Designing a minibinder against an IrrE N-terminal-like domain-containing protein

The most distinctive residue of this site is a glutamate set between two histidines on a helix. It belongs to an IrrE N-terminal-like domain-containing protein, and the sequence shown may be just one domain of that protein.

Target: MMYDYNELRAYVDKWQGILRLKDWDLKLTLVESEWRKTGDVKIDQDDKKAIVLINNHNPKQTNIESVIIHELLHIKLWVMDQMIEELLHCVYGEDEDDPKFSFAYSQFMNLLEQTTEDLAKDYKELGAEDRSVSFSRVQRQADEEAGKKAPDIITD

Starting minibinder, 85 residues: GFDKEDVLFYLKKEIDENLEIEFYVYRDKKGDSVLYLYQEFPHFEFEIKVKGEQLDQGIQHVRRIFRHYDLDSEALEEAIKKLRQ

Co-folded model of the target and the binder:
């Protein structure tokens, strides 16, 4: 509808590599109906499988590569996310409707989302703009050690 | 909804491309002082309504958000002052 599946899959594959998630099996699903979110991810930590969901009907965010990075970062942070949730249950009990738990959890999730979005946009800008600068300082040193130009793993 | 009886402060702002925050300080129909925060992110939309015992913690959280996004903290503090009257 709005995006080509292969274009979005290419973003997933790219950032799966950059974010060191190649030990994960990632499925991409496009949401083709009205949806309140632009992206989501469903995570199975034990089997290292995740389903990335992208709104292909009425997305609110238009920088879709950044949204994909955002969702993949949730996979990176999942163990920490779950450990914090368990800690809150240890402190406040198992009743998710307890006002102290609910508020603490909302604060945590709000700050997690804020940080994840900031990082996603930072990574997109760094990954998109200047790969030669990423290695420029050390490229000379690598070439000198190798006795000729060493391959640049980013310049292709 | 329409539980807002007396709105003391309102802010709606697009922080970044399609990243929105909406914030109210108000009194509800029962006369209780309420903070309402809505934030839109790709993964979650947050709707947080804070009153009663959690109000002081809610104020601290909102101050953190306003500092992070460099929003008008002076207007926020005036709204908090009115809320506590």
């Amino acid at each position: 509808m709005m995006y080509d599946y292969n274009e979005l899959r290419a973003y997933v594959d790219k950032w799966q590599g950059i974010l060191r998630l190649k030990d994960w099996d990632l499925k991409l699903t496009l949401v083709e109906s009205e949806w309140r979110k632009t992206g989501d991810v469903k995570i199975d930590q034990d089997d290292k499988k995740a389903i990335v969901l992208i709104n292909n009907h009425n997305p609110k965010q238009t920088n879709i590569e950044s949204v994909i990075i955002h969702e993949l970062l949730h996979i990176k942070l999942w163990v920490m996310d779950q450990m914090i949730e368990e800690l809150l249950h240890c402190v406040y009990g198992e009743d998710e409707d307890d006002p102290k738990f609910s508020f603490a959890y909302s604060q945590f999730m709000n700050l997690l989302e804020q940080t994840t979005e900031d990082l996603a946009k930072d990574y997109k800008e760094l990954g998109a703009e200047d790969r030669s600068v990423s290695f420029s300082r050390v490229q000379r040193q690598a070439d000198e050690e190798a006795g000729k130009k060493a391959p640049d793993i980013i310049t292709d | 909804g329409f539980d807002k009886e007396d709105v003391l402060f309102y802010l709606k702002k697009e922080i970044d491309e399609n990243l929105e925050i909406e914030f109210y300080v108000y009194r509800d129909k029962k006369g209780d002082s309420v903070l309402y925060l809505y934030q839109e992110f790709p993964h979650f939309e947050f709707e947080i309504k804070v009153k009663g015992e959690q109000l002081d913690q809610g104020i601290q959280h909102v101050r953190r958000i306003f500092r992070h996004y460099d929003l008008d903290s002076e207007a926020l503090e005036e709204a908090i002052k009115k809320l506590r009257q």

All structures and outcomes here are computed, and none has been checked by experiment.

The glutamate is the target's Glu71, flanked by His70 and His74. The binder's loop at Pro42 and His43 reaches toward them, while its neighboring strands and helix lie along the target helix running from Pro99 to Lys121. Every swap is in the binder, and each variant is built on and compared with the incumbent, the best design so far.

The first variant is H68Y, in the binder's helix, where His68 rests against target Gln114 and hydrogen bonds to Asp118. The modelled interaction gets weaker. The complex has no reliable arrangement, and the contacts do not explain why, since tyrosine can also donate a hydrogen bond.

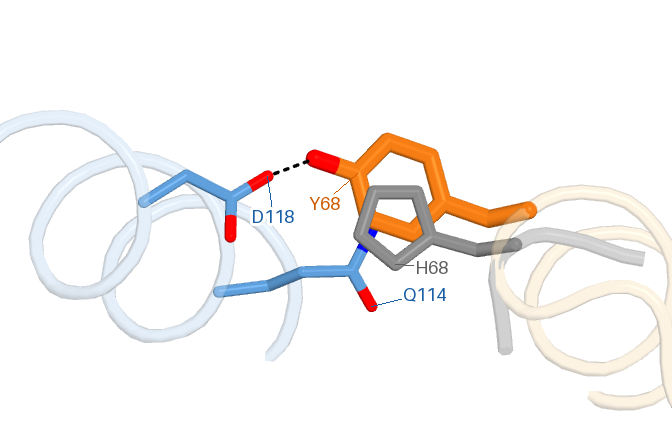
H68Y near target Gln114 and Asp118, with the old side chain gray, the new one orange and target residues blue. Dashes in these pictures mark polar contacts in a single prediction; the text goes by what most predictions agree on, which may be fewer bonds.

E45Q neutralizes a strand residue that forms salt bridges with target Arg36 and Lys60. The ranking is essentially unchanged, and the starting design stays. Gln45 hydrogen bonds to the backbone of Arg36, which may offset the lost charge pairing.

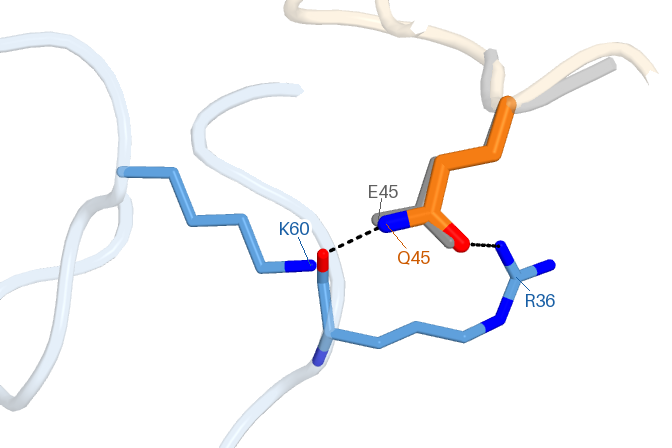
E45Q with target Arg36 and Lys60.

Q39N, H43M and Y69R come together. Binder Gln39 hydrogen bonds to target Asn110, His43 to target Asp40 and Glu71, and Tyr69 touches target Gln114. This is a poorer predicted binder, with no dependable placement. Shortening one polar side chain and making another nonpolar could cost hydrogen bonds, but the swaps cannot be judged separately.

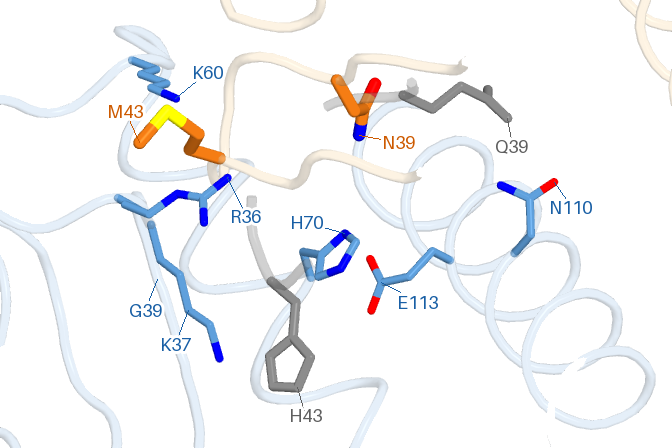
H43M and Q39N on the earlier design's pose, near target Lys37, His70, Asn110 and Glu113.

Next are E17K, I48Y and Y69M. Binder Glu17, in a loop, hydrogen bonds to target Thr62, while Ile48 meets target Ser106 and Tyr69 meets Gln114. The variant ranks lower. Its position on the target is uncertain, so the charge reversal, the bulkier strand residue and the lost ring all remain suspects.

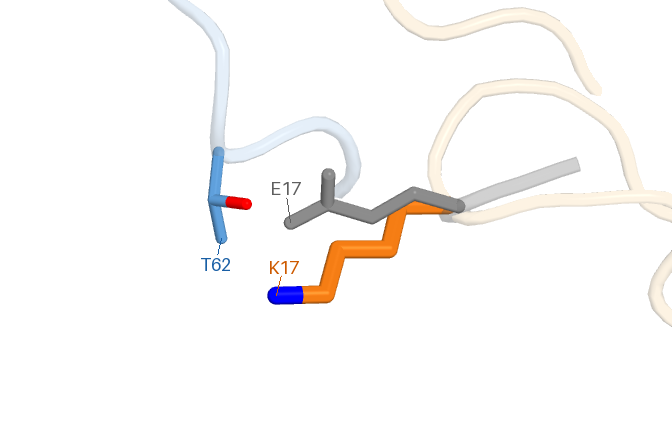
E17K on the earlier design's pose, beside target Thr62.

P42D, F46M and H61Y alter a loop, a strand and the helix. Binder Pro42 makes backbone hydrogen bonds with target Thr38 and Gly39 and nestles among Gln61, Val67, His70 and Glu117. Binder Phe46 covers target Met109, Asn110 and Glu113, and His61 hydrogen bonds to Asn110. The set is predicted to destabilize the complex. No clear pose emerges; an aspartate near target Val67 and Glu117 is one plausible liability.

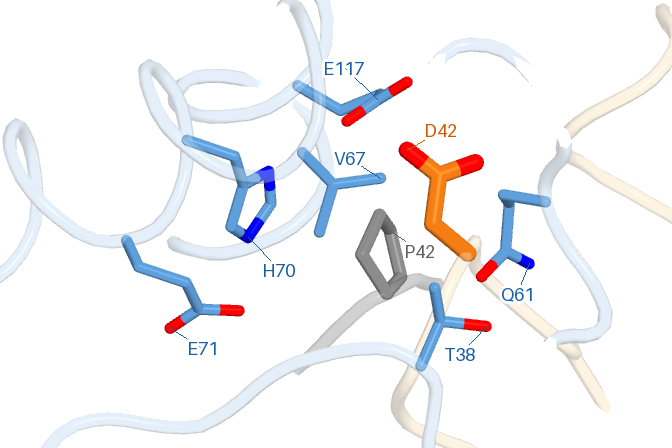
P42D on the earlier design's pose, among target Thr38, Val67, His70, Glu71 and Glu117.

H43D, F46Q and H68Y follow. Binder His43 bonds to target Asp40 and Glu71, Phe46 lies over target Met109, Asn110 and Glu113, and His68 bonds to target Asp118. The modelled interaction gets much stronger, and this variant becomes the incumbent.

Binder Asp43 now hydrogen bonds to target His70 and His74, which may outweigh the nearby negative charges of Asp40, Glu71 and Glu113. Binder Gln46 bonds to target Asn110 and the backbone of Ser106, suiting that polar stretch, and Tyr68 keeps the bond to Asp118. No swap can claim the gain individually. Since H68Y alone ranked lower, its effect seems either to depend on its partners or to be outweighed by them.

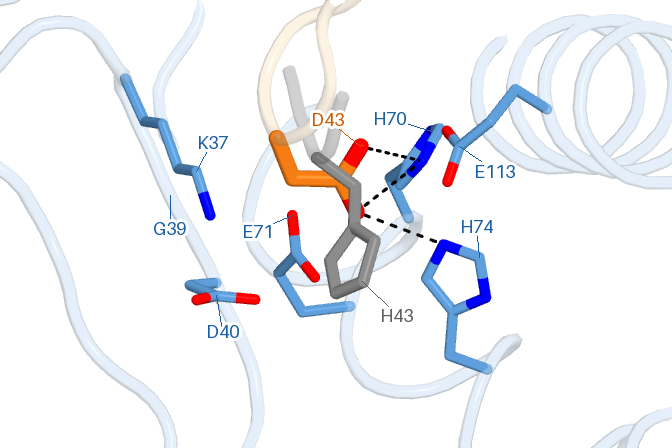
H43D with target Asp40, His70, Glu71, His74 and Glu113.

The next variant combines D16N, L19F and Q39N. Binder Asp16 forms a salt bridge with target Lys121, close to Glu117; Leu19 touches target Gln61, and Gln39 bonds to target Asn110. It ranks lower. Binder Asn16 bonds to Glu117 and Phe19 reaches Gln114, but Asn39 only grazes Asn110, and Glu17 loses its bonds to target Thr62. The new contacts apparently do not repay those surrendered.

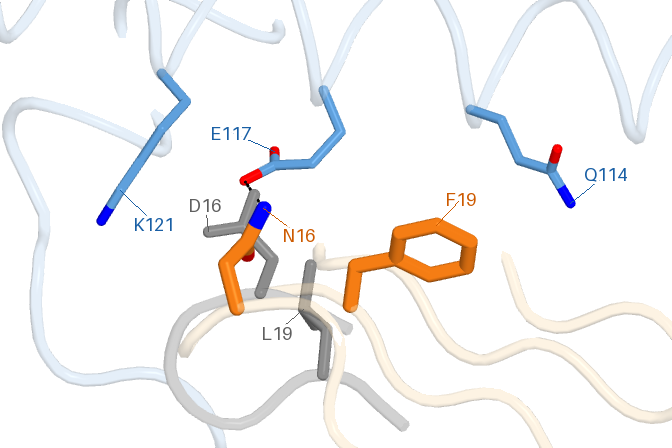
D16N and L19F near target Gln114, Glu117 and Lys121, with the old binder overlaid on the new pose.

D16Q, L37Q and F41P all fall in strands. Binder Asp16 pairs with target Lys121, Leu37 has no lasting target contact, and Phe41 lies against target Glu113 and Gln114. The result is a much poorer predicted binder that cannot be placed reliably. Proline removes both the ring and a backbone hydrogen bond donor and may distort the strand, though the other swaps could contribute.

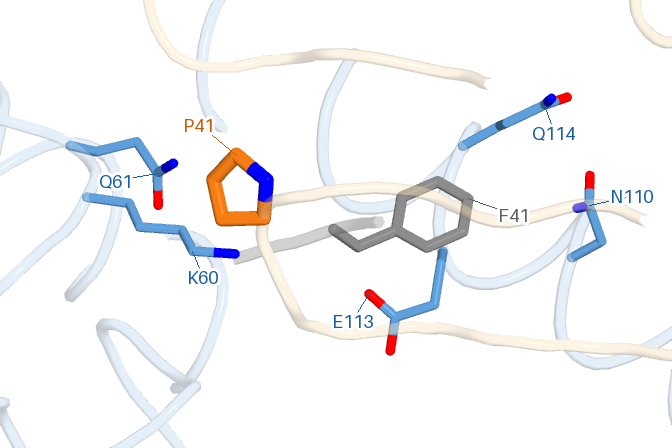
F41P on the earlier design's pose, near target Asn110, Glu113 and Gln114.

F41M changes only that ring against target Glu113 and Gln114. The modelled interaction gets far weaker, and the pose becomes uncertain. Here the loss belongs to one position. Methionine is also nonpolar, so the flat, rigid shape of phenylalanine probably matters.

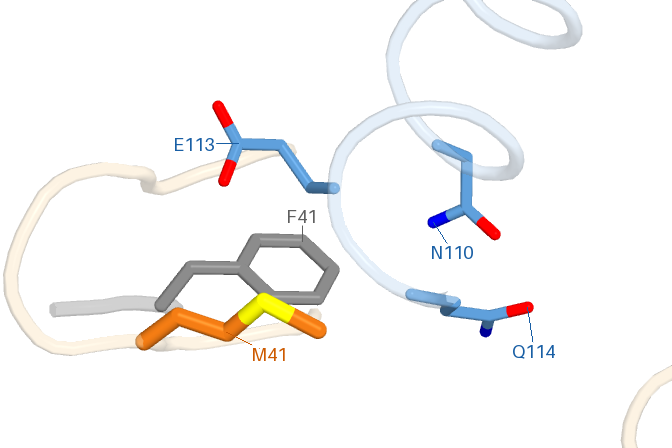
F41M with target Asn110, Glu113 and Gln114.

E17D, F41D and Q54D each introduce aspartate. Binder Glu17 bonds to target Gln61 and Thr62, Phe41 meets target Glu113 and Gln114, and Gln54 touches target Phe103 and bonds to the backbone of Pro99. The variant ranks far lower, with no settled pose. Replacing the ring with a negative charge beside Glu113 is a likely contributor.

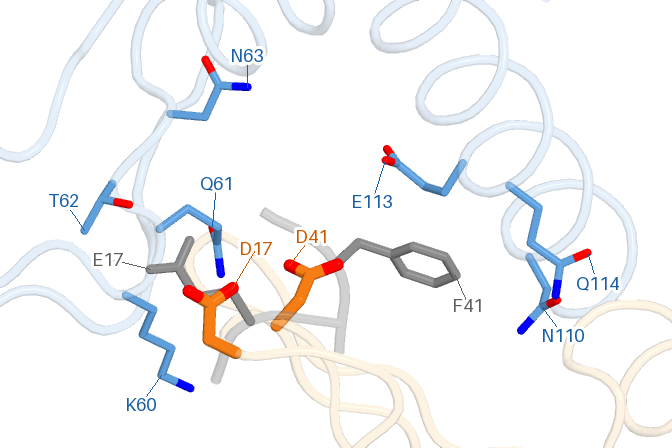
E17D and F41D on the earlier design's pose, near target Gln61, Thr62, Glu113 and Gln114.

In F41A, E53D and R64Y, the binder's ring against target Glu113 and Gln114 changes along with Glu53, which pairs with target Lys100, and Arg64, which brushes target Gln107. These swaps are predicted to destabilize the complex greatly. Neither Ala41 nor Asp53 keeps a consistent hold on the target, probably for lack of reach. Binder Tyr64 finds target Leu111, apparently too little compensation.

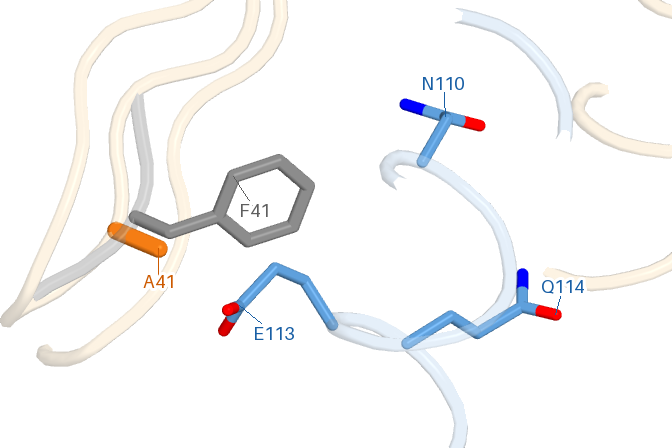
F41A with target Asn110, Glu113 and Gln114.

I48V trims a methyl group from a strand residue touching target Phe103 and Ser106. This is a better predicted binder, and it becomes the incumbent. Val48 still meets Phe103, while binder His61 gains contact with that ring and Pro42 with target His70. The smaller side chain may let the surfaces settle together while keeping the branched shape that strands favor.

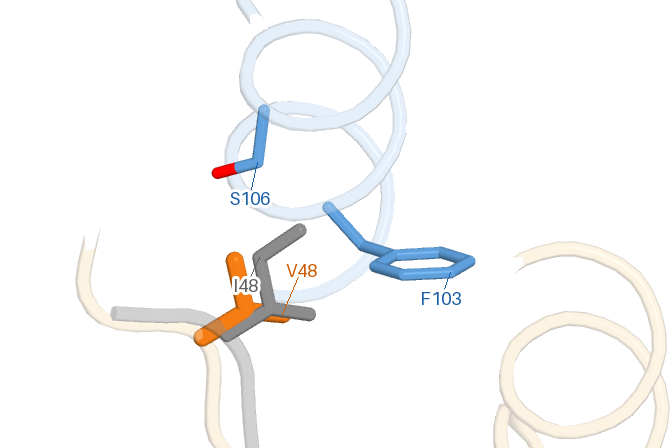
I48V with target Phe103 and Ser106.

E17D, P42I and Q54L are tried next. Binder Glu17 bonds to target Thr62, Pro42 touches target Gln61 and His70, and Gln54 rests on target Phe103. The modelled interaction gets stronger, and all three swaps carry forward.

Binder Ile42 preserves the backbone bonds to target Thr38 and Gly39 and lies against Val67 and His70. Binder Leu54 spreads across target Pro99, Lys100 and Phe103, while Asp17 touches Gln61 but gives up Thr62. Better nonpolar packing is a reasonable explanation, although no swap is isolated.

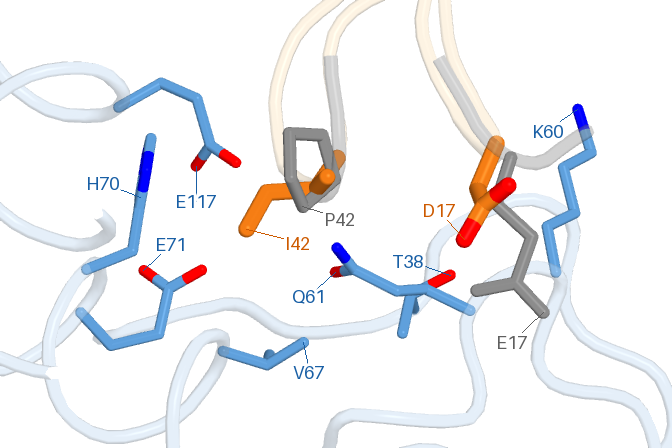
P42I and E17D near target Thr38, Gln61, Val67 and His70.

F41L, I42T and L54M replace the binder's contacts with target Glu113, with Val67 and His70, and with the Phe103 patch, respectively. The variant ranks much lower and has no trustworthy pose. Losing Phe41 could be enough, as with F41M, and threonine also offers Val67 less nonpolar surface.

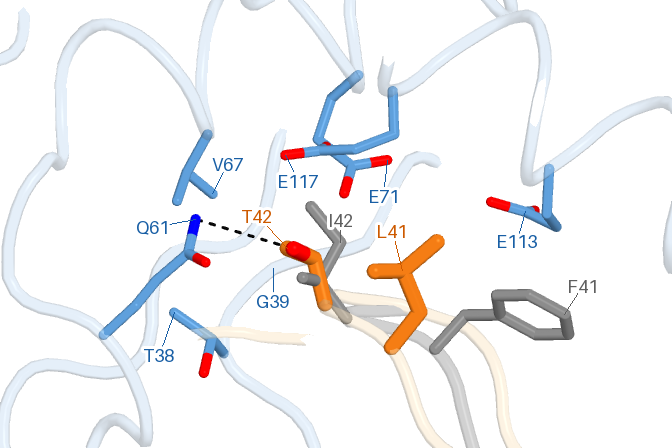
I42T and F41L near target Thr38, Gly39, Val67 and Glu113.

Then come N18D, E40R and V50N. Binder Asn18 skims target Thr38 and Lys60, Glu40 forms a salt bridge with Lys60, and Val50 touches target Phe103. The modelled interaction becomes much weaker. Binder Asp18 pairs with target Lys121 but approaches the negative Glu117, Arg40 finds no regular partner, and Ile42 loses its backbone bond to Gly39. Reversing the charge facing Lys60 and putting polar Asn50 against Phe103 may both hurt.

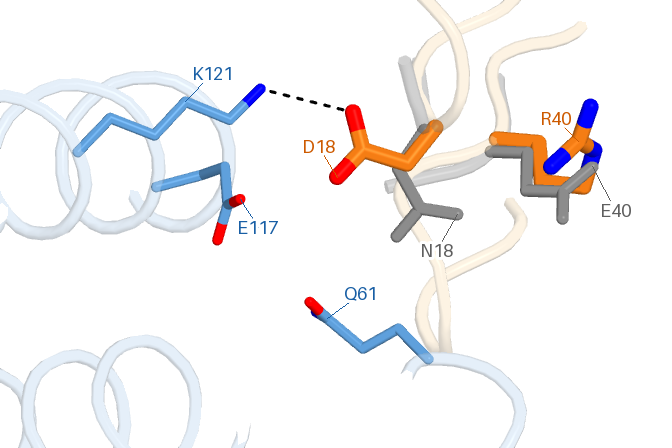
N18D and E40R near target Gln61, Glu117 and Lys121, with the old binder overlaid on the new pose.

F41Y, I42M and Y68P change binder Phe41 at target Glu113, Ile42 at target Val67 and His70, and Tyr68, which bonds to target Asp118. This is a far poorer predicted binder, and its placement is unresolved. Proline cannot make that side-chain bond and may disrupt the helix, but the other swaps could share the blame.

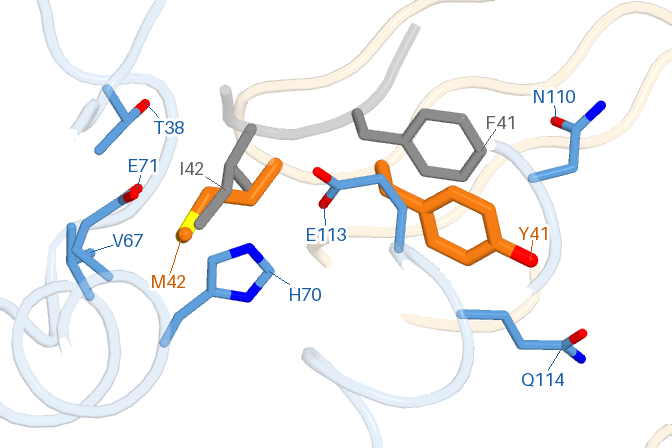
I42M and F41Y on the earlier design's pose, near target Val67, His70, Asn110 and Glu113.

E40H, F41Y and D43Q act on the binder's salt bridge to target Lys60, its ring against Glu113, and its hydrogen bonds to His70 and His74. Together they are predicted to destabilize the complex severely. Yet binder His40 bonds to Lys60, Tyr41 to Asn110, and Gln43 to Glu71 and His74. Losing the salt bridge, the bond to His70 and binder Leu54's contact with Phe103 may matter more than these additions.

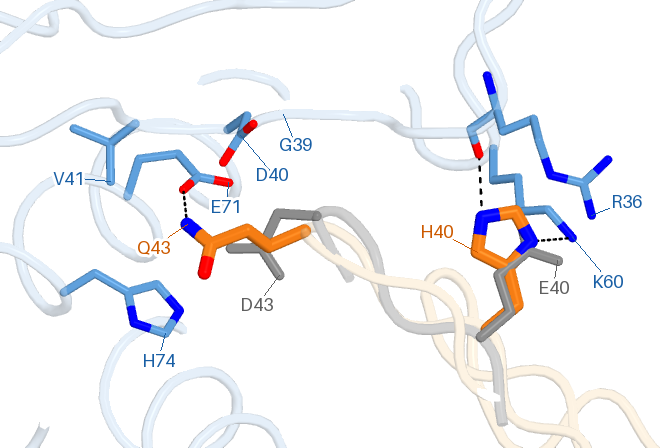
D43Q and E40H near target Arg36, Asp40, Lys60, Glu71 and His74.

The best design overall carries E17D, P42I, H43D, F46Q, I48V, Q54L and H68Y. It ranks far higher than the start, and its interface is predicted with confidence.

Final design: GFDKEDVLFYLKKEIDDNLEIEFYVYRDKKGDSVLYLYQEFIDFEQEVKVKGELLDQGIQHVRRIFRYYDLDSEALEEAIKKLRQ

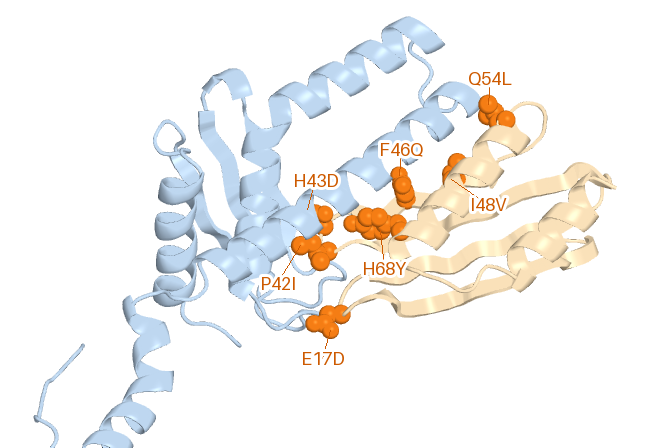
The final complex, with the target pale blue, the binder pale orange and side chains that differ from the start as orange spheres.

The predictions favor phenylalanine at binder position 41, against target Glu113. Every variant replacing it ranks far lower, even with tyrosine, although only methionine is tested alone. Next to it, they favor isoleucine at 42, touching target Val67 while its backbone bonds to Thr38 and Gly39, and aspartate at 43, facing target His70 and His74. Both preferences rest on combined swaps.

Around target Phe103, the favored design places nonpolar side chains of modest size: Val48, Val50 and Leu54. Along the same target helix it offers hydrogen bonds, from binder Gln39 to Asn110, Gln46 to the Ser106 backbone and Tyr68 to Asp118, though that tyrosine does not help on its own. Binder Asp16, Glu40 and Glu53 meet target Lys121, Lys60 and Lys100, while the charge at 45 appears dispensable.

The predictions argue most firmly against replacing Phe41. More tentatively, they discourage shortening Gln39, putting proline in the contacting strand or helix, placing a positive charge opposite target Lys60, and swapping in small polar side chains against target Phe103.